Substitutions in a nanobody designed against ribosome-binding factor A

The target is ribosome-binding factor A from a Clostridiales bacterium.

Target sequence: MSERILRVNSEIQKAISYIIANEIKNPLIKGLITVTKVDTTADLDQCKVYLSIFEEDTKDEVFNQIKHSAGFIRRELARAVDLRKVPFLTFYLDESFAYGSKIDETINKINEDRNN

Starting nanobody, numbered sequentially rather than by an antibody scheme: QVQLQESGGGLVQAGGSLRLSCAVSGISLDDTDFYWYRQAPGKQRELVAIIMLGDTTQYADSAKGRFTISRDNTKNTVYLQMDNLKPEDTAVYYCNARRDGVSYWGQGTQVTVSS

Predicted structure:
């Protein structure tokens, strides 16, 4: 992955994180949401956006609402980043937090027992 | 190696304030998301606050308006300012760093809020 695309991904990730947290007015999009990764094509045509949604009860509804807001998010992205071309966005769930958190809790508990 | 070490916990009266610190080594604050979790006795660990790349923050409903997550890149430290503390905030507080799907945890710091 080129240095240019790495910088583009970083700027898009920061911008989309801010837009989701602060700019979306849809009241169904709430709770703890992070953008964990973005992956933009070299021609700046497409960008995959990976999300973690920590509220399990509403995760699928929140994810669907974010997908339906893709046009708004892209419009705000165009205002927030200085790119020659603003990519179309496709959203995915990043479920690594769910599995990783259970493993990490087990490791932390083992370490606590050993320290005691 | 990545290390996170929490400090700043203690005993405080309800309505008081505490500032937790998470000293970070072995990983860059600039490209890493940081989280504060807490775990009360007999309860599951719960996410309290997030600071993402670009310093966008988010808070659990129980923390909004009272807690502030921040970081100081020159000190390699992440903070949780906790104001207007309540007995319900009594818990062990954990700093967590996540990068590329890998989590790193501190050992935790005890916060006890007396009524």
């Amino acid at each position: 992955m080129s240095e240019r695309i790495l910088r583009v991904n970083s700027e898009i990730q920061k911008a989309i994180s801010y837009i989701i947290a602060n700019e979306i007015k849809n009241p169904l999009i709430k709770g703890l949401i992070t953008v964990t990764k973005v992956d933009t094509t070299a021609d700046l045509d497409q960008c995959k956006v990976y999300l973690s949604i920590f509220e399990e009860d509403t995760k699928d509804e929140v994810f669907n609402q974010i997908k339906h807001s893709a046009g708004f998010i892209r419009r705000e992205l165009a205002r927030a980043v200085d790119l020659r071309k603003v990519p179309f966005l496709t959203f995915y769930l990043d479920e690594s937090f769910a599995y990783g958190s259970k493993i990490d809790e087990t490791i932390n508990k083992i370490n606590e027992d050993r320290n005691n | 190696q990545v290390q996170l070490q929490e400090s700043g916990g203690g005993l405080v009266q309800a309505g008081g304030s505490l500032r937790l610190s998470c000293a970070v080594s072995g990983i860059s604050l600039d490209d890493t998301d940081f989280y504060w979790y807490r775990q009360a006795p007999g309860k599951q660990r719960e996410l309290v606050a997030i600071i993402m790349l670009g310093d966008t923050t988010q808070y659990a409903d129980s923390a909004k308006g009272r807690f502030t997550i921040s970081r100081d890149n020159t000190k390699n430290t992440v903070y949780l300012q906790m104001d207007n503390l309540k007995p319900e905030d009594t818990a062990v507080y954990y700093c967590n760093a996540r990068r590329d799907g890998v989590s790193y945890w501190g050992q935790g710091t005890q916060v006890t809020v007396s009524s």

Every structure here is computed, and every binding outcome is inferred from those structures rather than measured.

What does Asp33Ser, in the binder's CDR1 loop, do to predicted affinity for the target?

Result: It lowers it sharply. Asp33 only grazes the target's Val35, yet with serine the complex cannot be modelled reliably. So faint a contact does not explain so large a loss.

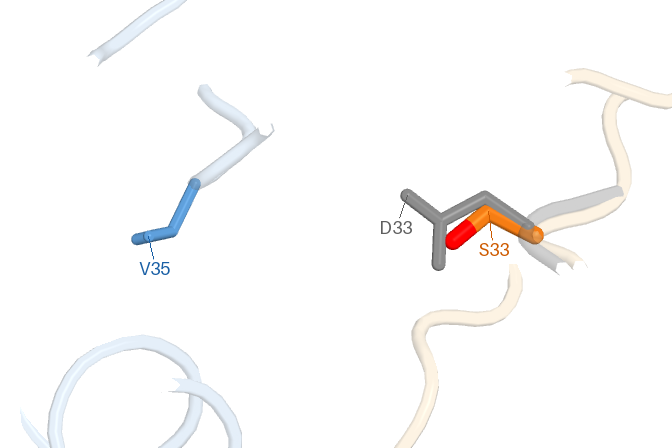
Asp33Ser near the target's Val35, overlaid on the earlier pose, with the old side chain gray, the new one orange and target residues blue. Only one of the repeated predictions is pictured each time, with dashes for its possible hydrogen bonds; the description keeps to bonds found in a majority of the models.

Does Gln58Tyr, in CDR2, make for a better or a worse predicted binder?

Result: A much worse one. Gln58 rests against the target's Ala21, Leu32 and Ile33 and hydrogen-bonds to the Ile33 backbone. The tyrosine variant has no dependable pose. A rigid ring probably cannot reproduce the bond made by a slender, flexible amide.

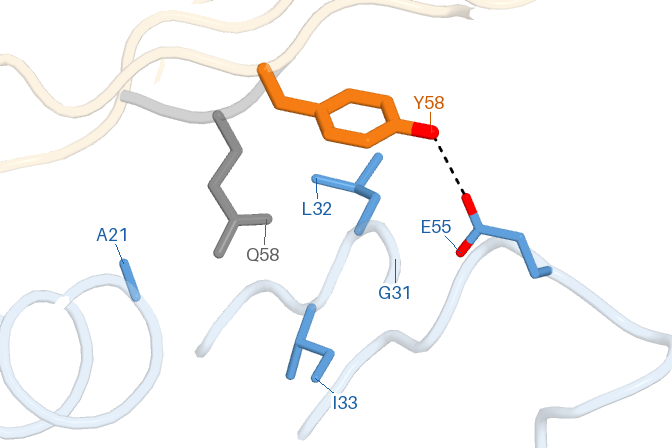
Gln58Tyr with the target's Ala21, Gly31, Leu32, Ile33 and Glu55.

Does predicted binding rise after Met52Gln, also in CDR2?

Result: Yes, it rises. Met52 lies against the target's Ser17 and Thr34. Glutamine keeps the Thr34 contact and hydrogen-bonds to Ser17. These target residues carry hydroxyl groups, so an amide of similar length likely suits them better than methionine does. Gln52 is carried forward.

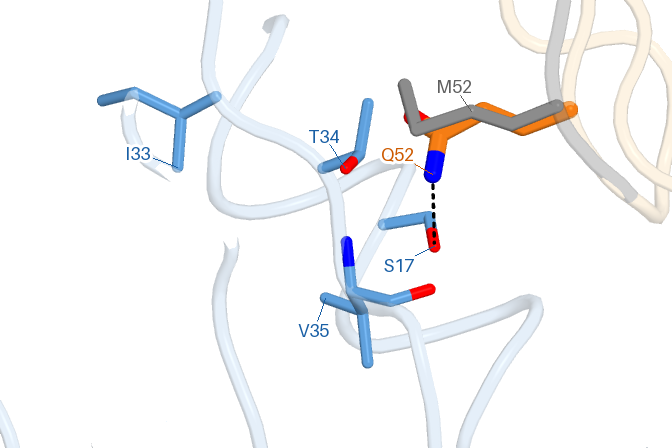
Met52Gln with the target's Ser17, Ile33, Thr34 and Val35.

Is the Ile50Tyr variant, changed in CDR2, expected to retain less affinity than the best design so far?

Result: Yes, far less. Ile50 nestles against the target's Leu32 and Thr34, while the tyrosine variant finds no convincing placement. The space may fit a compact hydrophobic side chain but not a long ring.

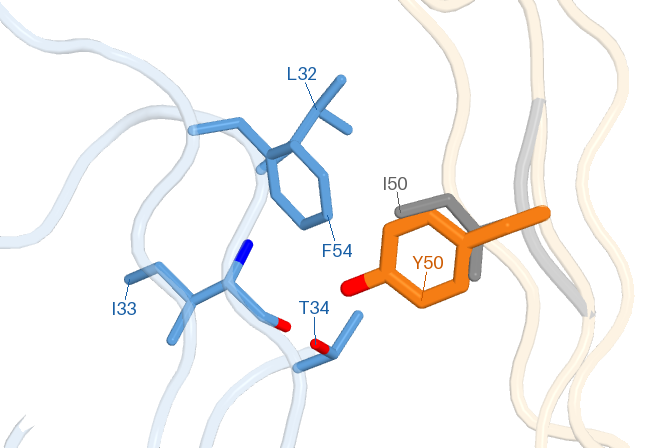
Ile50Tyr overlaid on the earlier pose, with the target's Leu32, Ile33, Thr34 and Phe54.

Does Thr56Ser, in CDR2, reduce the binder's modelled hold on the target?

Result: Yes, the hold is greatly reduced. Thr56 brushes the target's helix at Ser17, Tyr18, Ala21 and Asn22. Serine lacks only a methyl group, yet the binding mode becomes uncertain. That methyl may help seat the loop, though such light contacts leave the cause unclear.

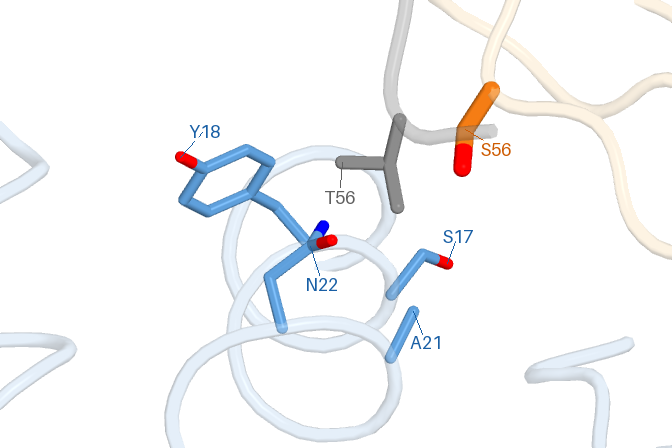
Thr56Ser with the target's Ser17, Tyr18, Ala21 and Asn22.

Does Arg98Ile, in CDR3, leave predicted binding better or worse than in the best design so far?

Result: Much worse. Arg98 lies against the target's Phe97, and with isoleucine no trustworthy complex emerges. Isoleucine may lack both the reach and the flat end that let arginine meet an aromatic ring.

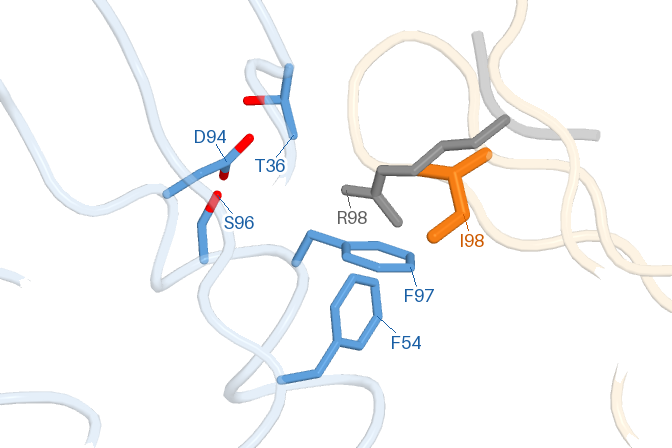
Arg98Ile with the target's Thr36, Phe54, Asp94, Ser96 and Phe97.

What does Arg98Tyr, at the same position, do to predicted affinity?

Result: It raises it. Tyrosine keeps arginine's contact with the target's Phe97, adds one with Thr36 and hydrogen-bonds to Asp94. A flat ring tipped with a hydroxyl seems well matched to a site with both aromatic and acidic partners. Tyr98 joins Gln52 in the best design so far.

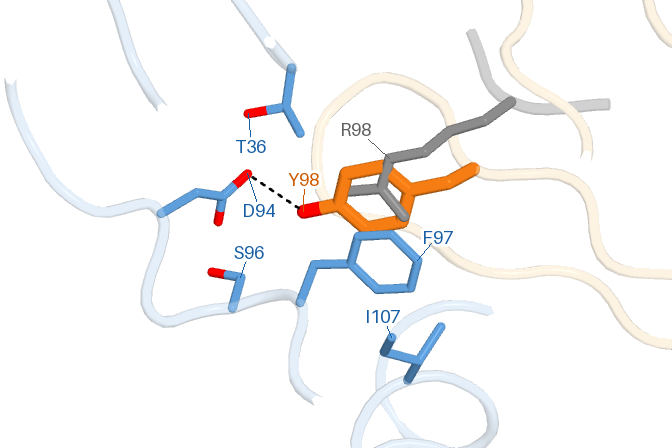
Arg98Tyr with the target's Thr36, Asp94, Ser96, Phe97 and Ile107.

Does Tyr98Met turn this design into a better or a worse predicted binder?

Result: A far worse one. Tyrosine's contacts with the target's Thr36, Phe97 and Asp94 vanish, and methionine makes no lasting ones. The pose shifts: the binder's Leu53 meets the target's Lys14, but its Tyr35 leaves Phe54 and its Trp105 loses a hydrogen bond to Asp104. Together with isoleucine, this suggests that hydrophobicity alone is not enough at position 98.

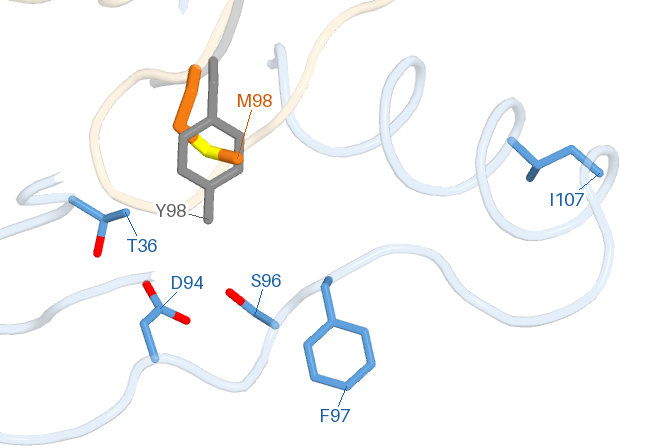
Tyr98Met with the target's Thr36, Asp94, Ser96, Phe97 and Ile107.

Does predicted binding rise after Thr56Val, in CDR2?

Result: No, it falls. Thr56 now rests on the target's Tyr18, and valine touches both Tyr18 and Ser17, so the contacts do not account for the drop. Valine keeps threonine's branched shape and costs less than serine did, which hints that the shape matters most and the hydroxyl also helps.

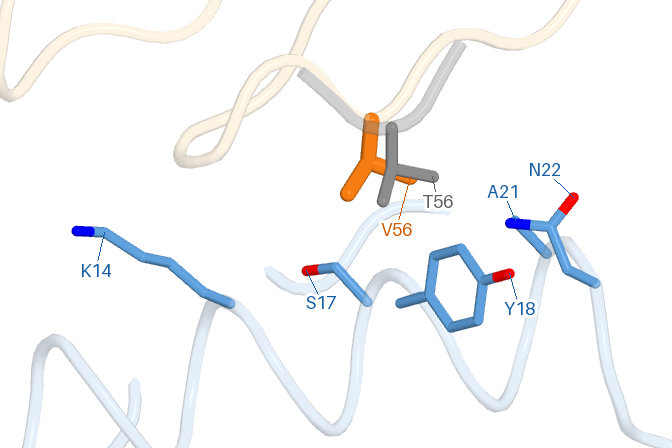
Thr56Val with the target's Lys14, Ser17, Tyr18, Ala21 and Asn22.

Is the Gly101Tyr variant, changed in CDR3, expected to retain less affinity than the best design so far?

Result: No, it retains about the same. Gly101 skims the target's Ser96, whereas tyrosine lies against Lys37, Asp94 and Ser96. Meanwhile, the binder's framework residue Trp105 loses its hydrogen bond and packing with the target's Asp104. The gain and loss may cancel, and Gly101 stays.

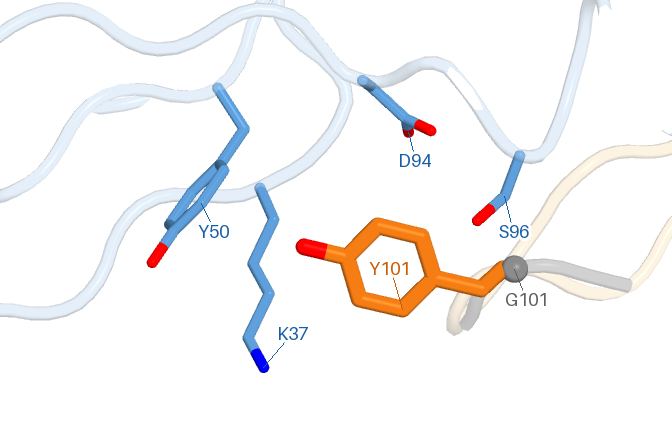
Gly101Tyr with the target's Lys37, Tyr50, Asp94 and Ser96.

Does Leu53Asp, in CDR2, reduce the modelled hold on the target?

Result: Yes, the hold is reduced. Leu53 leans on the target's Gln13. With aspartate the binder adopts a different pose, in which this residue meets the target's Tyr92 instead. A short, charged side chain is probably a poor replacement for leucine's nonpolar surface against the helix.

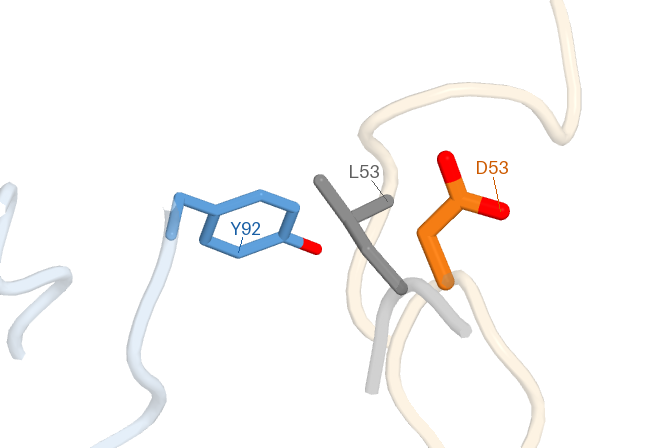
Leu53Asp with the target's Tyr92, the earlier binder overlaid on the variant's pose.

Does Gly101Asp, in CDR3, leave predicted binding better or worse?

Result: Far worse. Glycine's light touch on the target's Ser96 gives way to a complex with no reliable pose. Since tyrosine was tolerated, size is an unlikely cause. More plausibly, the new negative charge is repelled by the target's nearby Asp94.

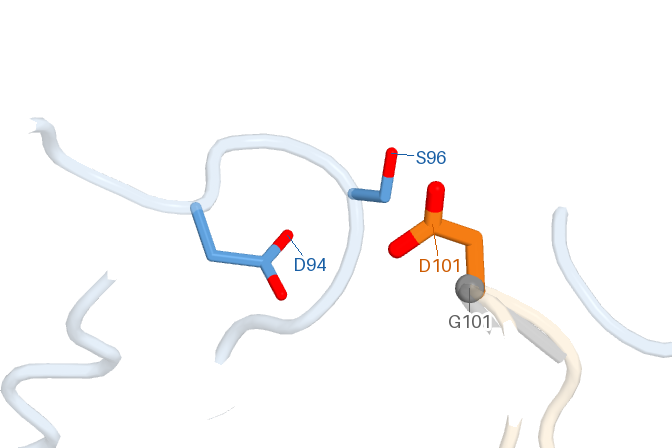
Gly101Asp overlaid on the earlier pose, with the target's Asp94 and Ser96.

What does Tyr59Gln, in CDR2, do to predicted affinity?

Result: It leaves it essentially unchanged. Both side chains only graze the target's Leu32, so this position seems peripheral. The binder's Trp105 again loses its hydrogen bond and packing with the target's Asp104, which suggests that this pairing contributes little. Tyr59 stays.

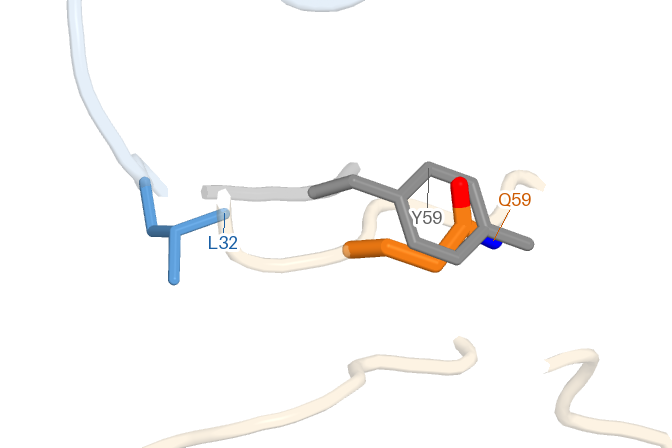
Tyr59Gln with the target's Leu32.

Does Asp33Gln, in CDR1, make for a better or a worse predicted binder?

Result: A better one. Where aspartate hardly reaches the target's Val35, glutamine hydrogen-bonds to its backbone. Other binder residues gain too: Tyr35 hydrogen-bonds to the target's Thr34, and Gln52 packs against Ser17 and bonds to the Val35 backbone. Longer than aspartate or serine, glutamine appears to reach the target's strand and help settle its neighbors there. Gln33 is kept alongside Gln52 and Tyr98.

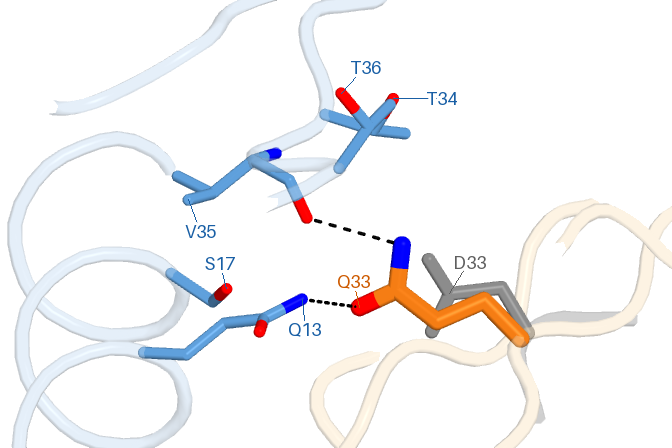
Asp33Gln with the target's Gln13, Ser17, Thr34, Val35 and Thr36.

Does predicted binding rise after Gln33Tyr?

Result: No, it falls steeply. Tyrosine keeps the hydrogen bond to the target's Val35 backbone, adds one to Gln13 and presses against Val35 and Thr36. However, the binder's Tyr98 loses its packing against the target's Asp94. The ring may disturb the fit nearby, but the contacts alone do not explain a fall this large.

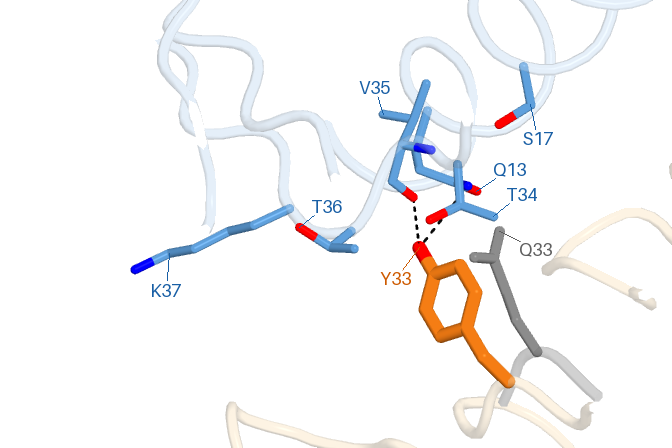
Gln33Tyr with the target's Gln13, Ser17, Thr34, Val35, Thr36 and Lys37.

Is the Gly54Tyr variant, changed in CDR2, expected to retain less affinity than the best design so far?

Result: Yes, much less. Gly54 just brushes the target's Lys14. Tyrosine lies against Ser10 and Lys14 and hydrogen-bonds to Ser10, but the binder's Tyr98 again stops packing against the target's Asp94. The loop may need glycine's small size or backbone freedom more than it needs new contacts.

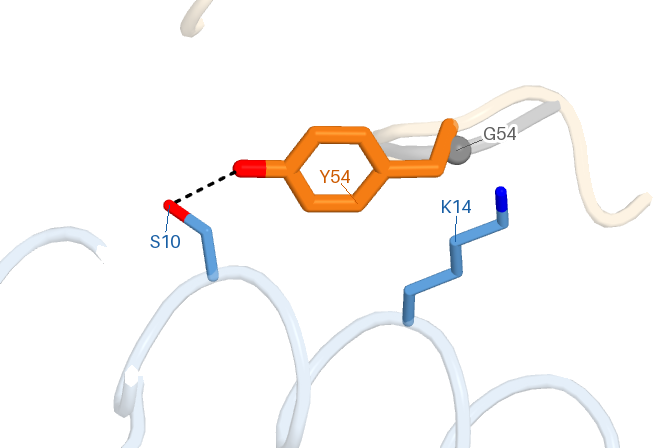
Gly54Tyr with the target's Ser10 and Lys14, the earlier binder overlaid on the variant's pose.

Does Tyr35Pro, in CDR1, reduce the modelled hold on the target?

Result: Yes, the hold weakens. Tyr35 hydrogen-bonds to the target's Thr34 and sits against Thr34, Phe54 and Phe97, while proline makes no persistent contact. The pose shifts, and the binder's Ile50, Gln52 and Tyr98 lose their packing against the target's Leu32, Ser17 and Asp94, respectively. Removing the ring likely removes an anchor, and proline may also distort the backbone.

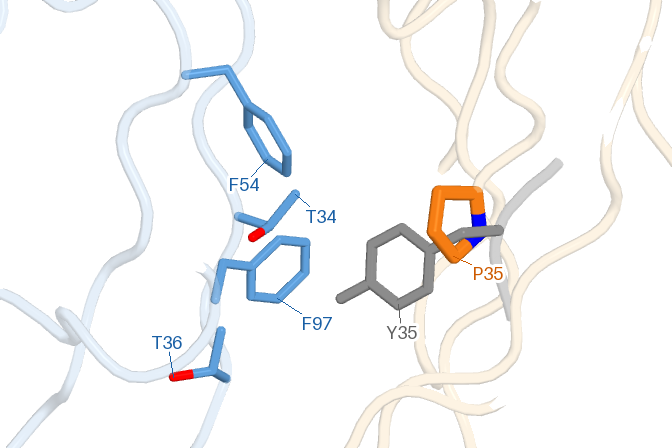
Tyr35Pro with the target's Thr34, Thr36, Phe54 and Phe97.

The best design overall carries Asp33Gln, Met52Gln and Arg98Tyr. It is predicted to bind far better than the starting nanobody, and its interface is modelled with confidence.

Final sequence: QVQLQESGGGLVQAGGSLRLSCAVSGISLDDTQFYWYRQAPGKQRELVAIIQLGDTTQYADSAKGRFTISRDNTKNTVYLQMDNLKPEDTAVYYCNAYRDGVSYWGQGTQVTVSS

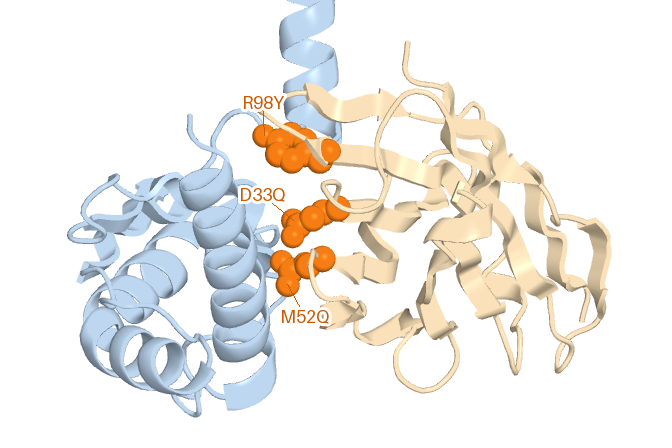
The whole final complex, with the target pale blue, the binder pale orange and the side chains that differ from the start as orange spheres.

The predictions favor a binder that meets the target's Ile33 to Thr36 strand with flexible amides. Glutamines at binder positions 33 and 52 hydrogen-bond to the backbone of the target's Val35, and another at 58 bonds to that of Ile33. They also favor tyrosines at binder positions 35 and 98. Tyr35 lies against the target's Phe54 and Phe97 and bonds to Thr34, while Tyr98 lies against Thr36, Asp94 and Phe97 and bonds to Asp94 and the Phe97 backbone.

Around this core, compact hydrophobic side chains cover the target's Leu32: Ile50 and the untested framework residue Leu47. Along the target's helix, the models prefer the binder's Leu53 against Gln13, glycine at 54, and Thr56 against Ser17 and Tyr18. Binder positions 59 and 101 allow some change, without predicted gain.

The predictions argue against tyrosine at binder positions 33, 50, 54 and 58, aspartate at 53 and 101, serine at 33, serine or valine at 56, proline at 35, and isoleucine or methionine at 98. Extra contacts are no guarantee: the favored substitutions each add a hydrogen bond to the target while preserving the surrounding fit.